Q: The target is a bacterial HEPN domain-containing protein.

Target sequence: MKSSDYDDAVSRAYYAVFHAAQALLLTEGERAETHKGIVMLFGLLFVKTGKFSKNIGKYLANLKDDRESGDYEVFSYIDKETAEAAISEAKQFLKEAKLYLEGLGVTF

Starting binder: MSVKRVYVFKEGDLSLKIAELKNGYVVFFVDEDGNIVLASYDKNGKLQSVYSENKETEKKYEKILKKYEKILQ

The two are predicted to dock like this:
Amino acid sequence: MKSSDYDDAVSRAYYAVFHAAQALLLTEGERAETHKGIVMLFGLLFVKTGKFSKNIGKYLANLKDDRESGDYEVFSYIDKETAEAAISEAKQFLKEAKLYLEGLGVTF
Amino acid sequence: MSVKRVYVFKEGDLSLKIAELKNGYVVFFVDEDGNIVLASYDKNGKLQSVYSENKETEKKYEKILKKYEKILQ
Repeated sequence: MKSSDYDDAVSRAYYAVFHAAQALLLTEGERAETHKGIVMLFGLLFVKTGKFSKNIGKYLANLKDDRESGDYEVFSYIDKETAEAAISEAKQFLKEAKLYLEGLGVTF
Repeated sequence: MSVKRVYVFKEGDLSLKIAELKNGYVVFFVDEDGNIVLASYDKNGKLQSVYSENKETEKKYEKILKKYEKILQ
């Protein structure tokens, strides 16, 4: 019971973060067509330029690696602490993305 | 890299703001029930994606945000 609930939570966190990263790419006139492309472009346009911290970029990359593999599905086990960390990091990413967008001149 | 324009629409008690960016439009708010809503339109004003915390809320805002396509074109 616990493991499947935590897998769902991490999947939702991943989904939220990649939607937010895609929205941020629009501010640079870009659009990525794959999750891998999103991670790479975000690193180049937002982390390397200093617009977002290296910790945030690392979080995005780690979250992708946690859920991206054709071989992963057989032994998927995510404990409560890992799931809670993923959710907390996703909330932080969304908060920072919203603040960045608002810093461009919009208050949502 | 700045916001070109902000469109403001009223939906009941919500004041929806759509920010025009370099390659499209973004909506990013928290509704009255605390649901995060994040959506984008392409540069032609076509709704591309809607994210929320559950599918029912996504469908609700997809319907609302679809109405604004003609204004953004």

A: The structures and the effect of every change are computed predictions, not measurements.

Q: What does Y51->F do to the binder in the first round?

A: It is predicted to diminish binding. On the binder's fifth strand, Y51 lies against the target's helical Y15, A16 and H19. Phenylalanine lacks only the hydroxyl, yet the variant cannot be placed reliably, so that polar tip may matter.

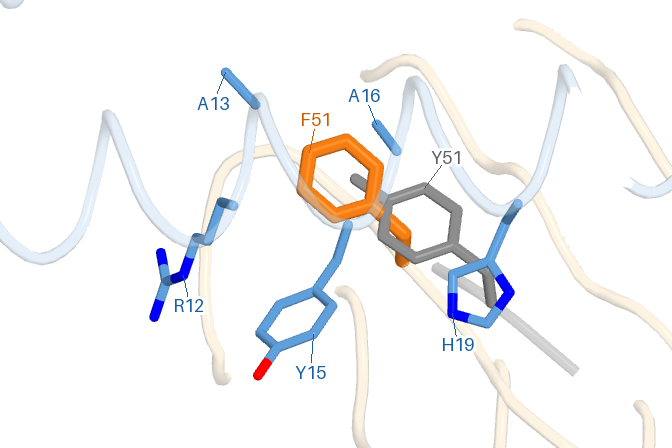
Y51->F near target Y15, A16 and H19, with the old side chain gray, the new one orange and target residues blue. Throughout, dashed lines are the polar contacts of just the one model drawn; the text follows the consensus of the predictions, so the two can differ.

Q: What about V3->Y + Y51->N?

A: The pair is expected to reduce affinity. Binder V3, in a loop, touches target L104 and V106. Tyrosine may crowd that spot, while asparagine gives up the ring at 51. The new pose is uncertain, and the effects cannot be separated.

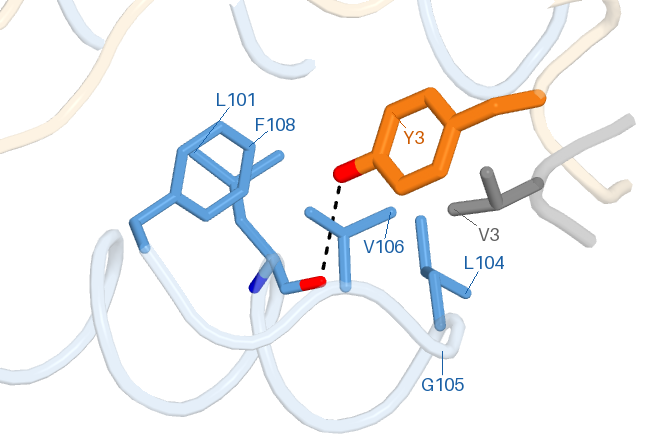
V3->Y beside target L101, L104 and V106.

Q: And F28->L + K55->E?

A: Together they are predicted to diminish binding. The binder's loop residue F28 nestles among target L94, A97, K98, L101 and F108, whereas K55, in a binder helix, has no lasting contact. No dependable arrangement emerges for the variant.

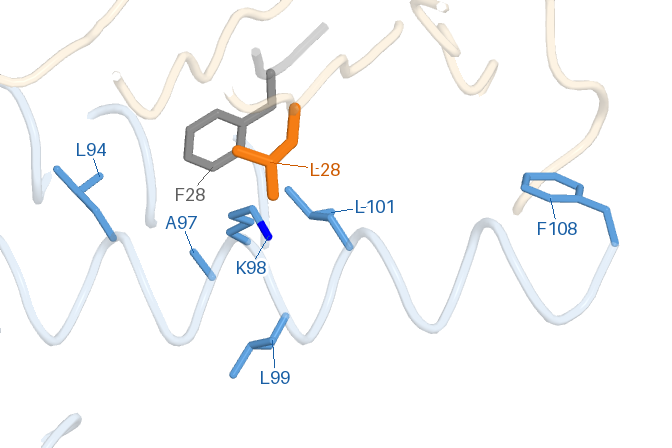
F28->L among target L94, A97, K98, L101 and F108.

Q: How does F28->L fare alone?

A: It too is expected to reduce affinity, again leaving the pose unresolved. Leucine is hydrophobic but smaller, and probably fills this mostly nonpolar pocket less well than a flat ring.

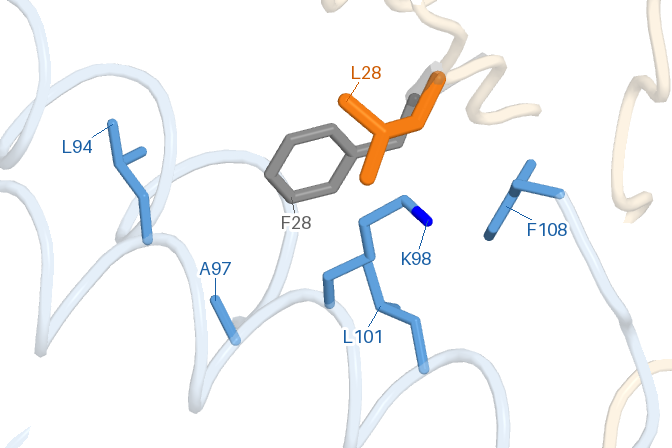
F28->L laid onto the earlier design's pose, near target L94, A97 and L101.

Q: What comes of Y51->D?

A: The change is predicted to diminish binding, and the binder's placement is unclear. A short, charged aspartate presumably cannot cover target Y15, A16 and H19 as tyrosine does.

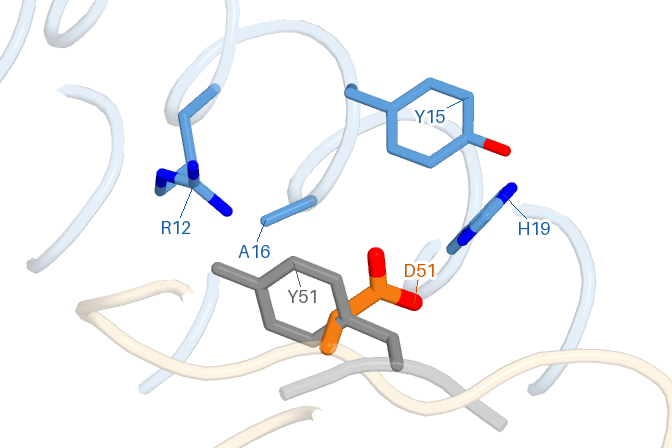
Y51->D near target R12, Y15, A16 and H19.

Q: And F28->E?

A: That is expected to reduce affinity sharply. There is no trustworthy pose to inspect, but burying a carboxylate among the target's hydrophobic side chains would be costly, even with its K98 nearby.

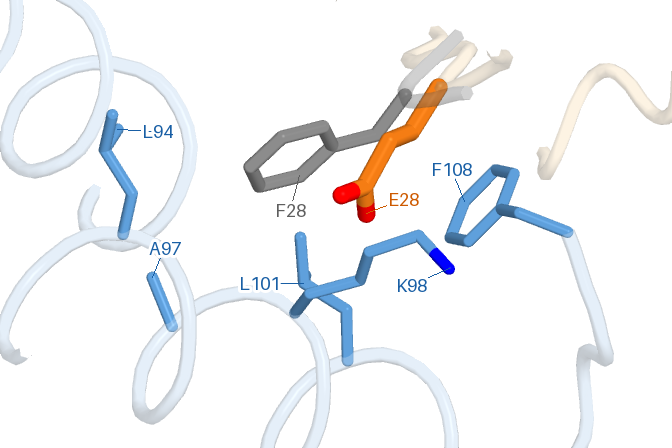
F28->E laid onto the earlier design's pose, near target L94, K98 and L101.

Q: What happens with F28->Y?

A: Tyrosine is predicted to diminish binding, with no settled pose. The ring remains, so the pocket may lack room or a hydrogen-bond partner for the added hydroxyl.

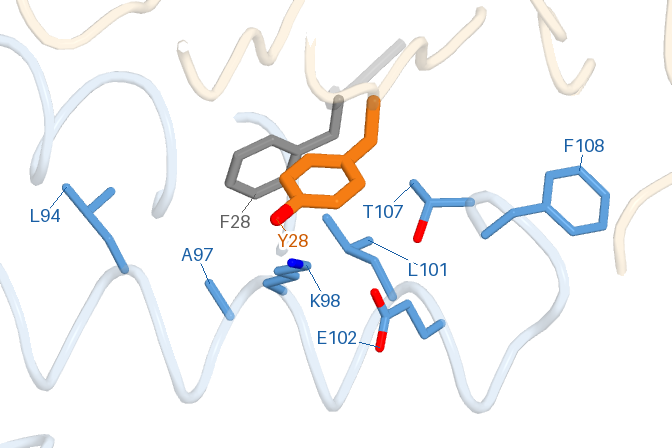
F28->Y among target L94, K98, L101 and F108.

Q: What about L21->F + F28->L?

A: This combination is expected to reduce affinity. L21, on the binder's second strand, meets target L26 and T27, but the new contacts cannot be read reliably. Since F28->L is unfavorable alone, this says little about position 21.

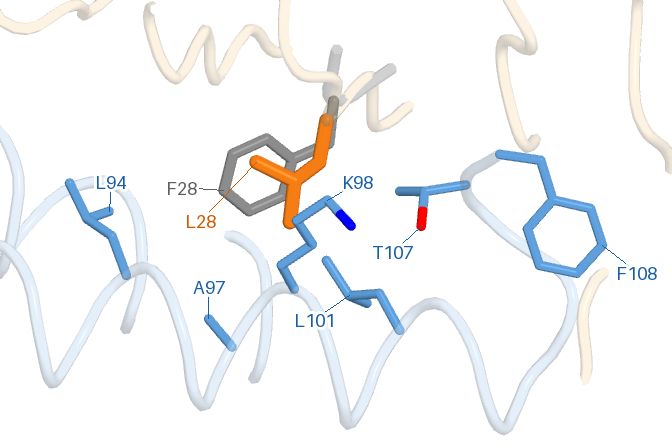
F28->L near target L94, A97, L101 and F108.

Q: And L21->F + V30->T?

A: These are predicted to boost binding greatly, and the design becomes the running best. Binder F21 keeps target T27 and trades L26 for L101 and L104. The binder's loop residue T30 grazes target K98, where valine had no regular contact. Binder N23 also gains a hydrogen bond to the backbone of target E30. The larger ring plausibly bridges two helical stretches of the target, though neither change is tested alone.

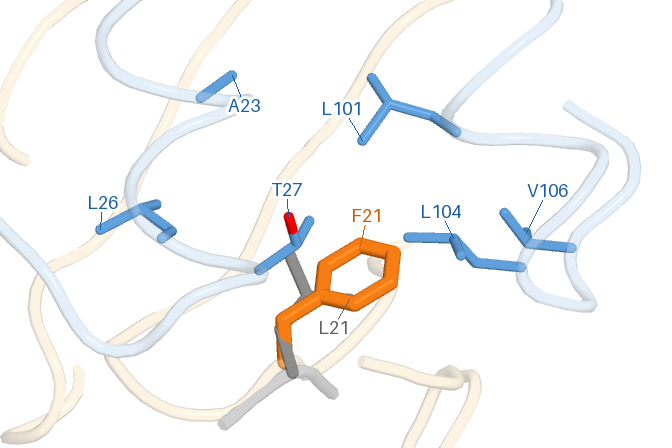
L21->F among target L26, T27, L101 and L104.

Q: What does F28->L do in this new running best?

A: It is expected to reduce affinity greatly, and the pose becomes uncertain. The ring at binder position 21 apparently cannot make up for losing the one at 28.

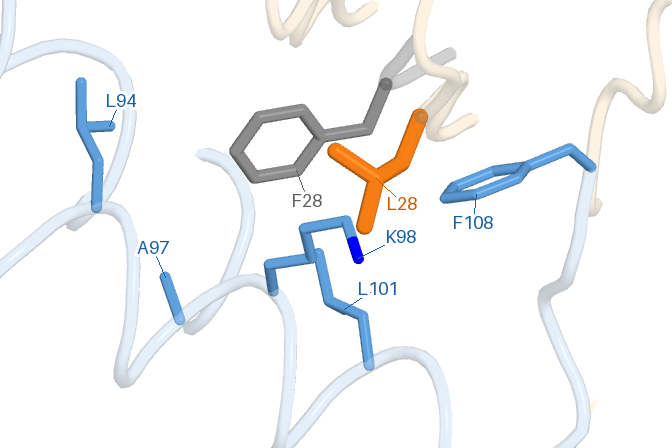
F28->L beside target L94, A97, K98 and L101.

Q: How about Y25->F + F28->L?

A: The pair is predicted to diminish binding steeply, with no credible placement. Y25, on the binder's third strand, only brushes target L26. F28->L alone could account for the drop.

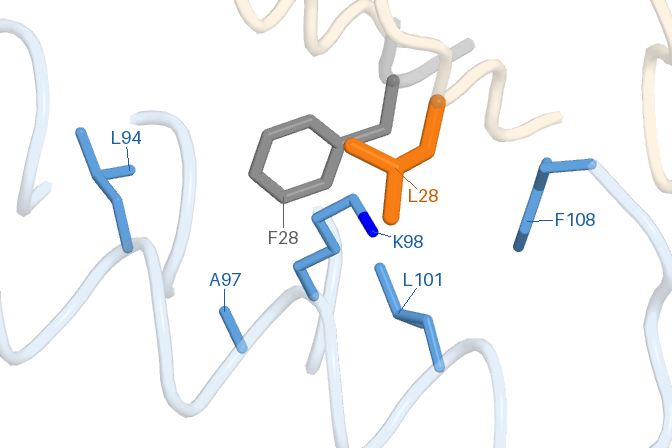
F28->L near target L94, L101 and F108.

Q: What follows from N23->K + V27->N?

A: They are expected to reduce affinity. In a binder loop, K23 forms a salt bridge with target E30, but lacks asparagine's hydrogen bonds to the backbones of target L26 and E30. On the third strand, N27 loses valine's light touch on target F108, and binder V3 slips off target L104 and G105. The new charge pair seems not to repay these losses.

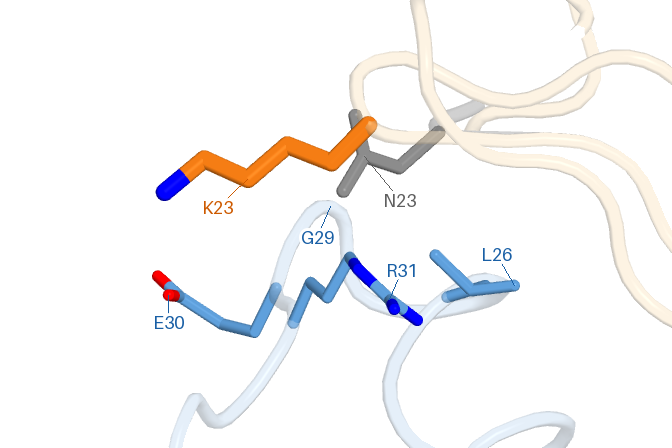
N23->K beside target L26, G29, E30 and R31.

Q: And F28->L + S40->I?

A: This is predicted to diminish binding substantially. Binder L28 touches target K98, L101 and T107 but misses L94, A97 and F108, which suggests a partly empty pocket. On the fourth strand, I40 reaches target Q22 and A23, where serine only skimmed L26. Binder V3 again leaves target L104 and G105.

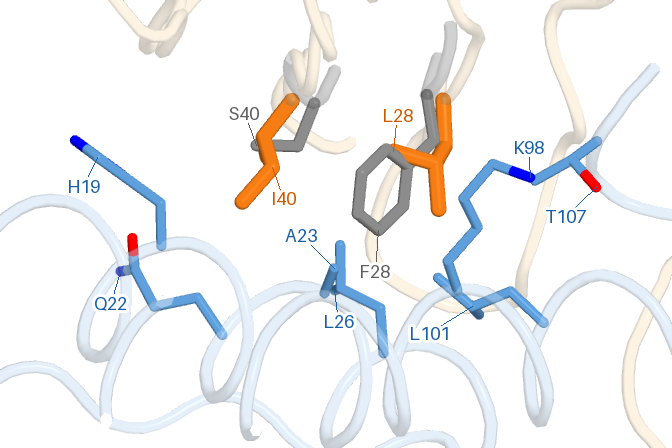
F28->L + S40->I near target Q22, A23, K98 and L101.

Q: What does F29->P do?

A: It is predicted to boost binding and joins L21->F + V30->T in the running best. This binder loop position only grazes target K98 before, and K98 and F108 after. Its neighbors, however, gain hydrogen bonds to K98, from the F28 backbone and from T30. Proline restricts the backbone and may hold the loop in a suitable shape. Farther away, binder Y51 trades target H19 for R12.

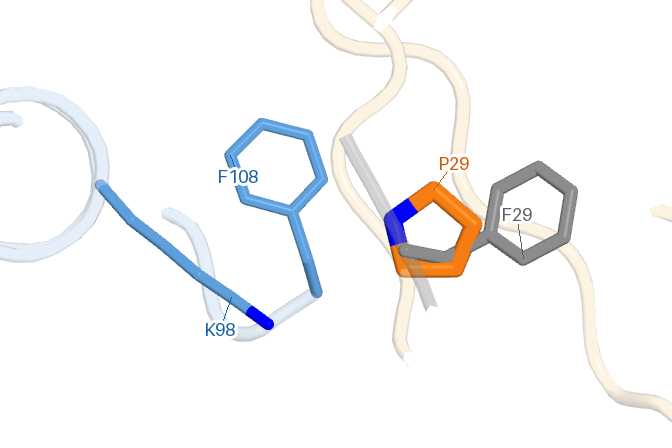
F29->P beside target K98 and F108.

Q: What about V27->E?

A: It is expected to reduce affinity markedly. Either side chain makes only faint contact with target F108, so the local contacts explain little. Elsewhere, binder F21 loses target L101, and V3 its backbone hydrogen bond to target L104. Valine favors strands, so replacing it may unsettle the binder's sheet.

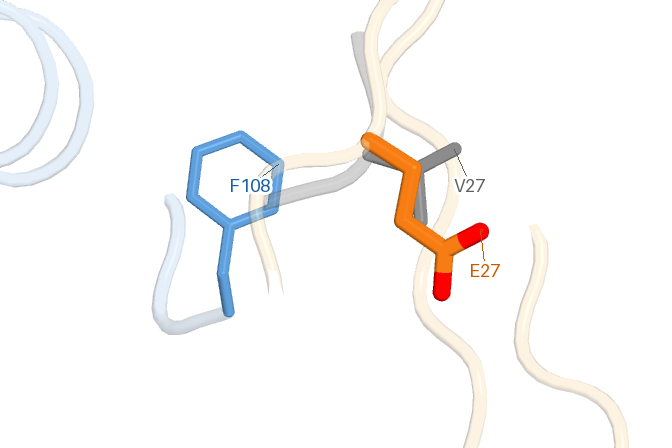
V27->E beside target F108.

Q: And F28->L + Q48->E?

A: The two are predicted to diminish binding heavily. Binder L28 keeps the backbone hydrogen bond to target K98 but falls short of L94 and A97. On the fifth strand, E48 turns glutamine's hydrogen bond with target R31 into a salt bridge, while binder V3 loses target L104 and G105. An underfilled pocket is a likely contributor, and the separate effect of Q48->E is unknown.

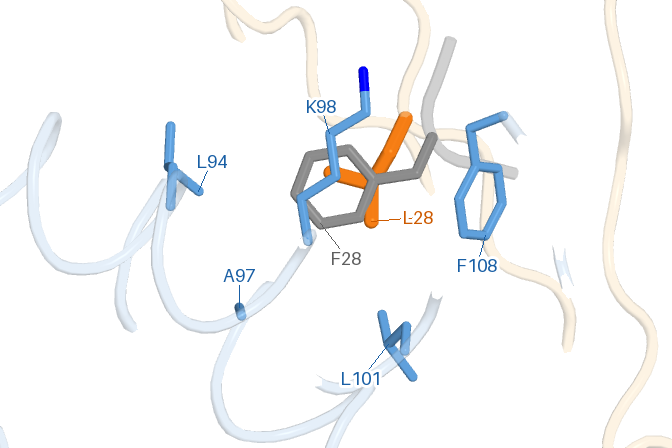
F28->L among target L94, A97, K98, L101 and F108.

Q: What is the result of S2->N + V3->I?

A: They are expected to reduce affinity considerably. Binder N2 loses serine's slight contact with target L104. I3 still touches L104 and G105 and adds V106, but valine's backbone hydrogen bond to L104 disappears. Binder N23 also loses its bonds to the backbones of target L26 and E30. Either change might shift how this edge of the binder sits.

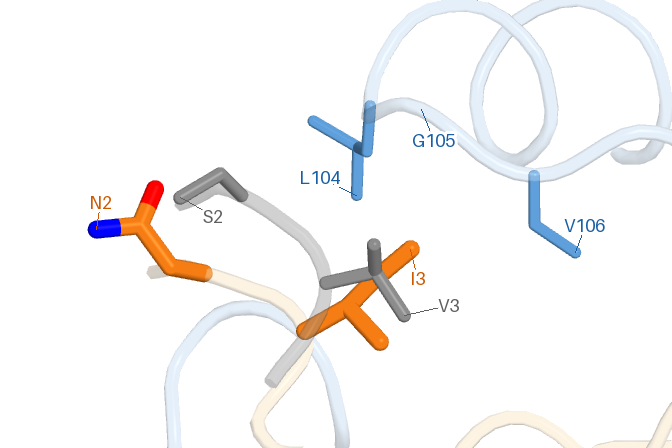
S2->N + V3->I beside target L104, G105 and V106.

Q: Which design is best overall?

A: The one carrying L21->F + F29->P + V30->T. It has a confidently modelled interface and is expected to enhance affinity greatly over the start.

Its sequence: MSVKRVYVFKEGDLSLKIAEFKNGYVVFPTDEDGNIVLASYDKNGKLQSVYSENKETEKKYEKILKKYEKILQ

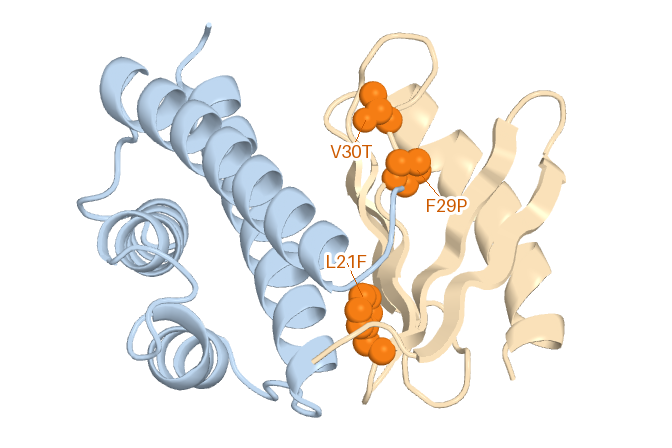
The final complex, with the target pale blue, the binder pale orange and the side chains that differ from the start as orange spheres.

Q: What does this target want from a binder?

A: The predictions favor phenylalanine at binder position 28, filling the pocket of target L94, A97, K98, L101 and F108, and tyrosine at 51, against target R12, Y15, A16 and L94. They also favor the pairing of F21, spanning target T27, L101 and L104, with a small polar T30, which bonds to target K98 once proline occupies 29.

Around these, the preferred design keeps binder V3 and N23 hydrogen-bonded to the target's backbone, and valine at 27. Its V6, A19, V26 and L38 supply further nonpolar contact, while Q48 and E58 meet target R31 and R12.

The predictions disfavor leucine, tyrosine or glutamate at 28, phenylalanine or aspartate at 51, and glutamate at 27. They also argue against combinations that add a salt bridge or side-chain contact while giving up pocket filling or backbone hydrogen bonds.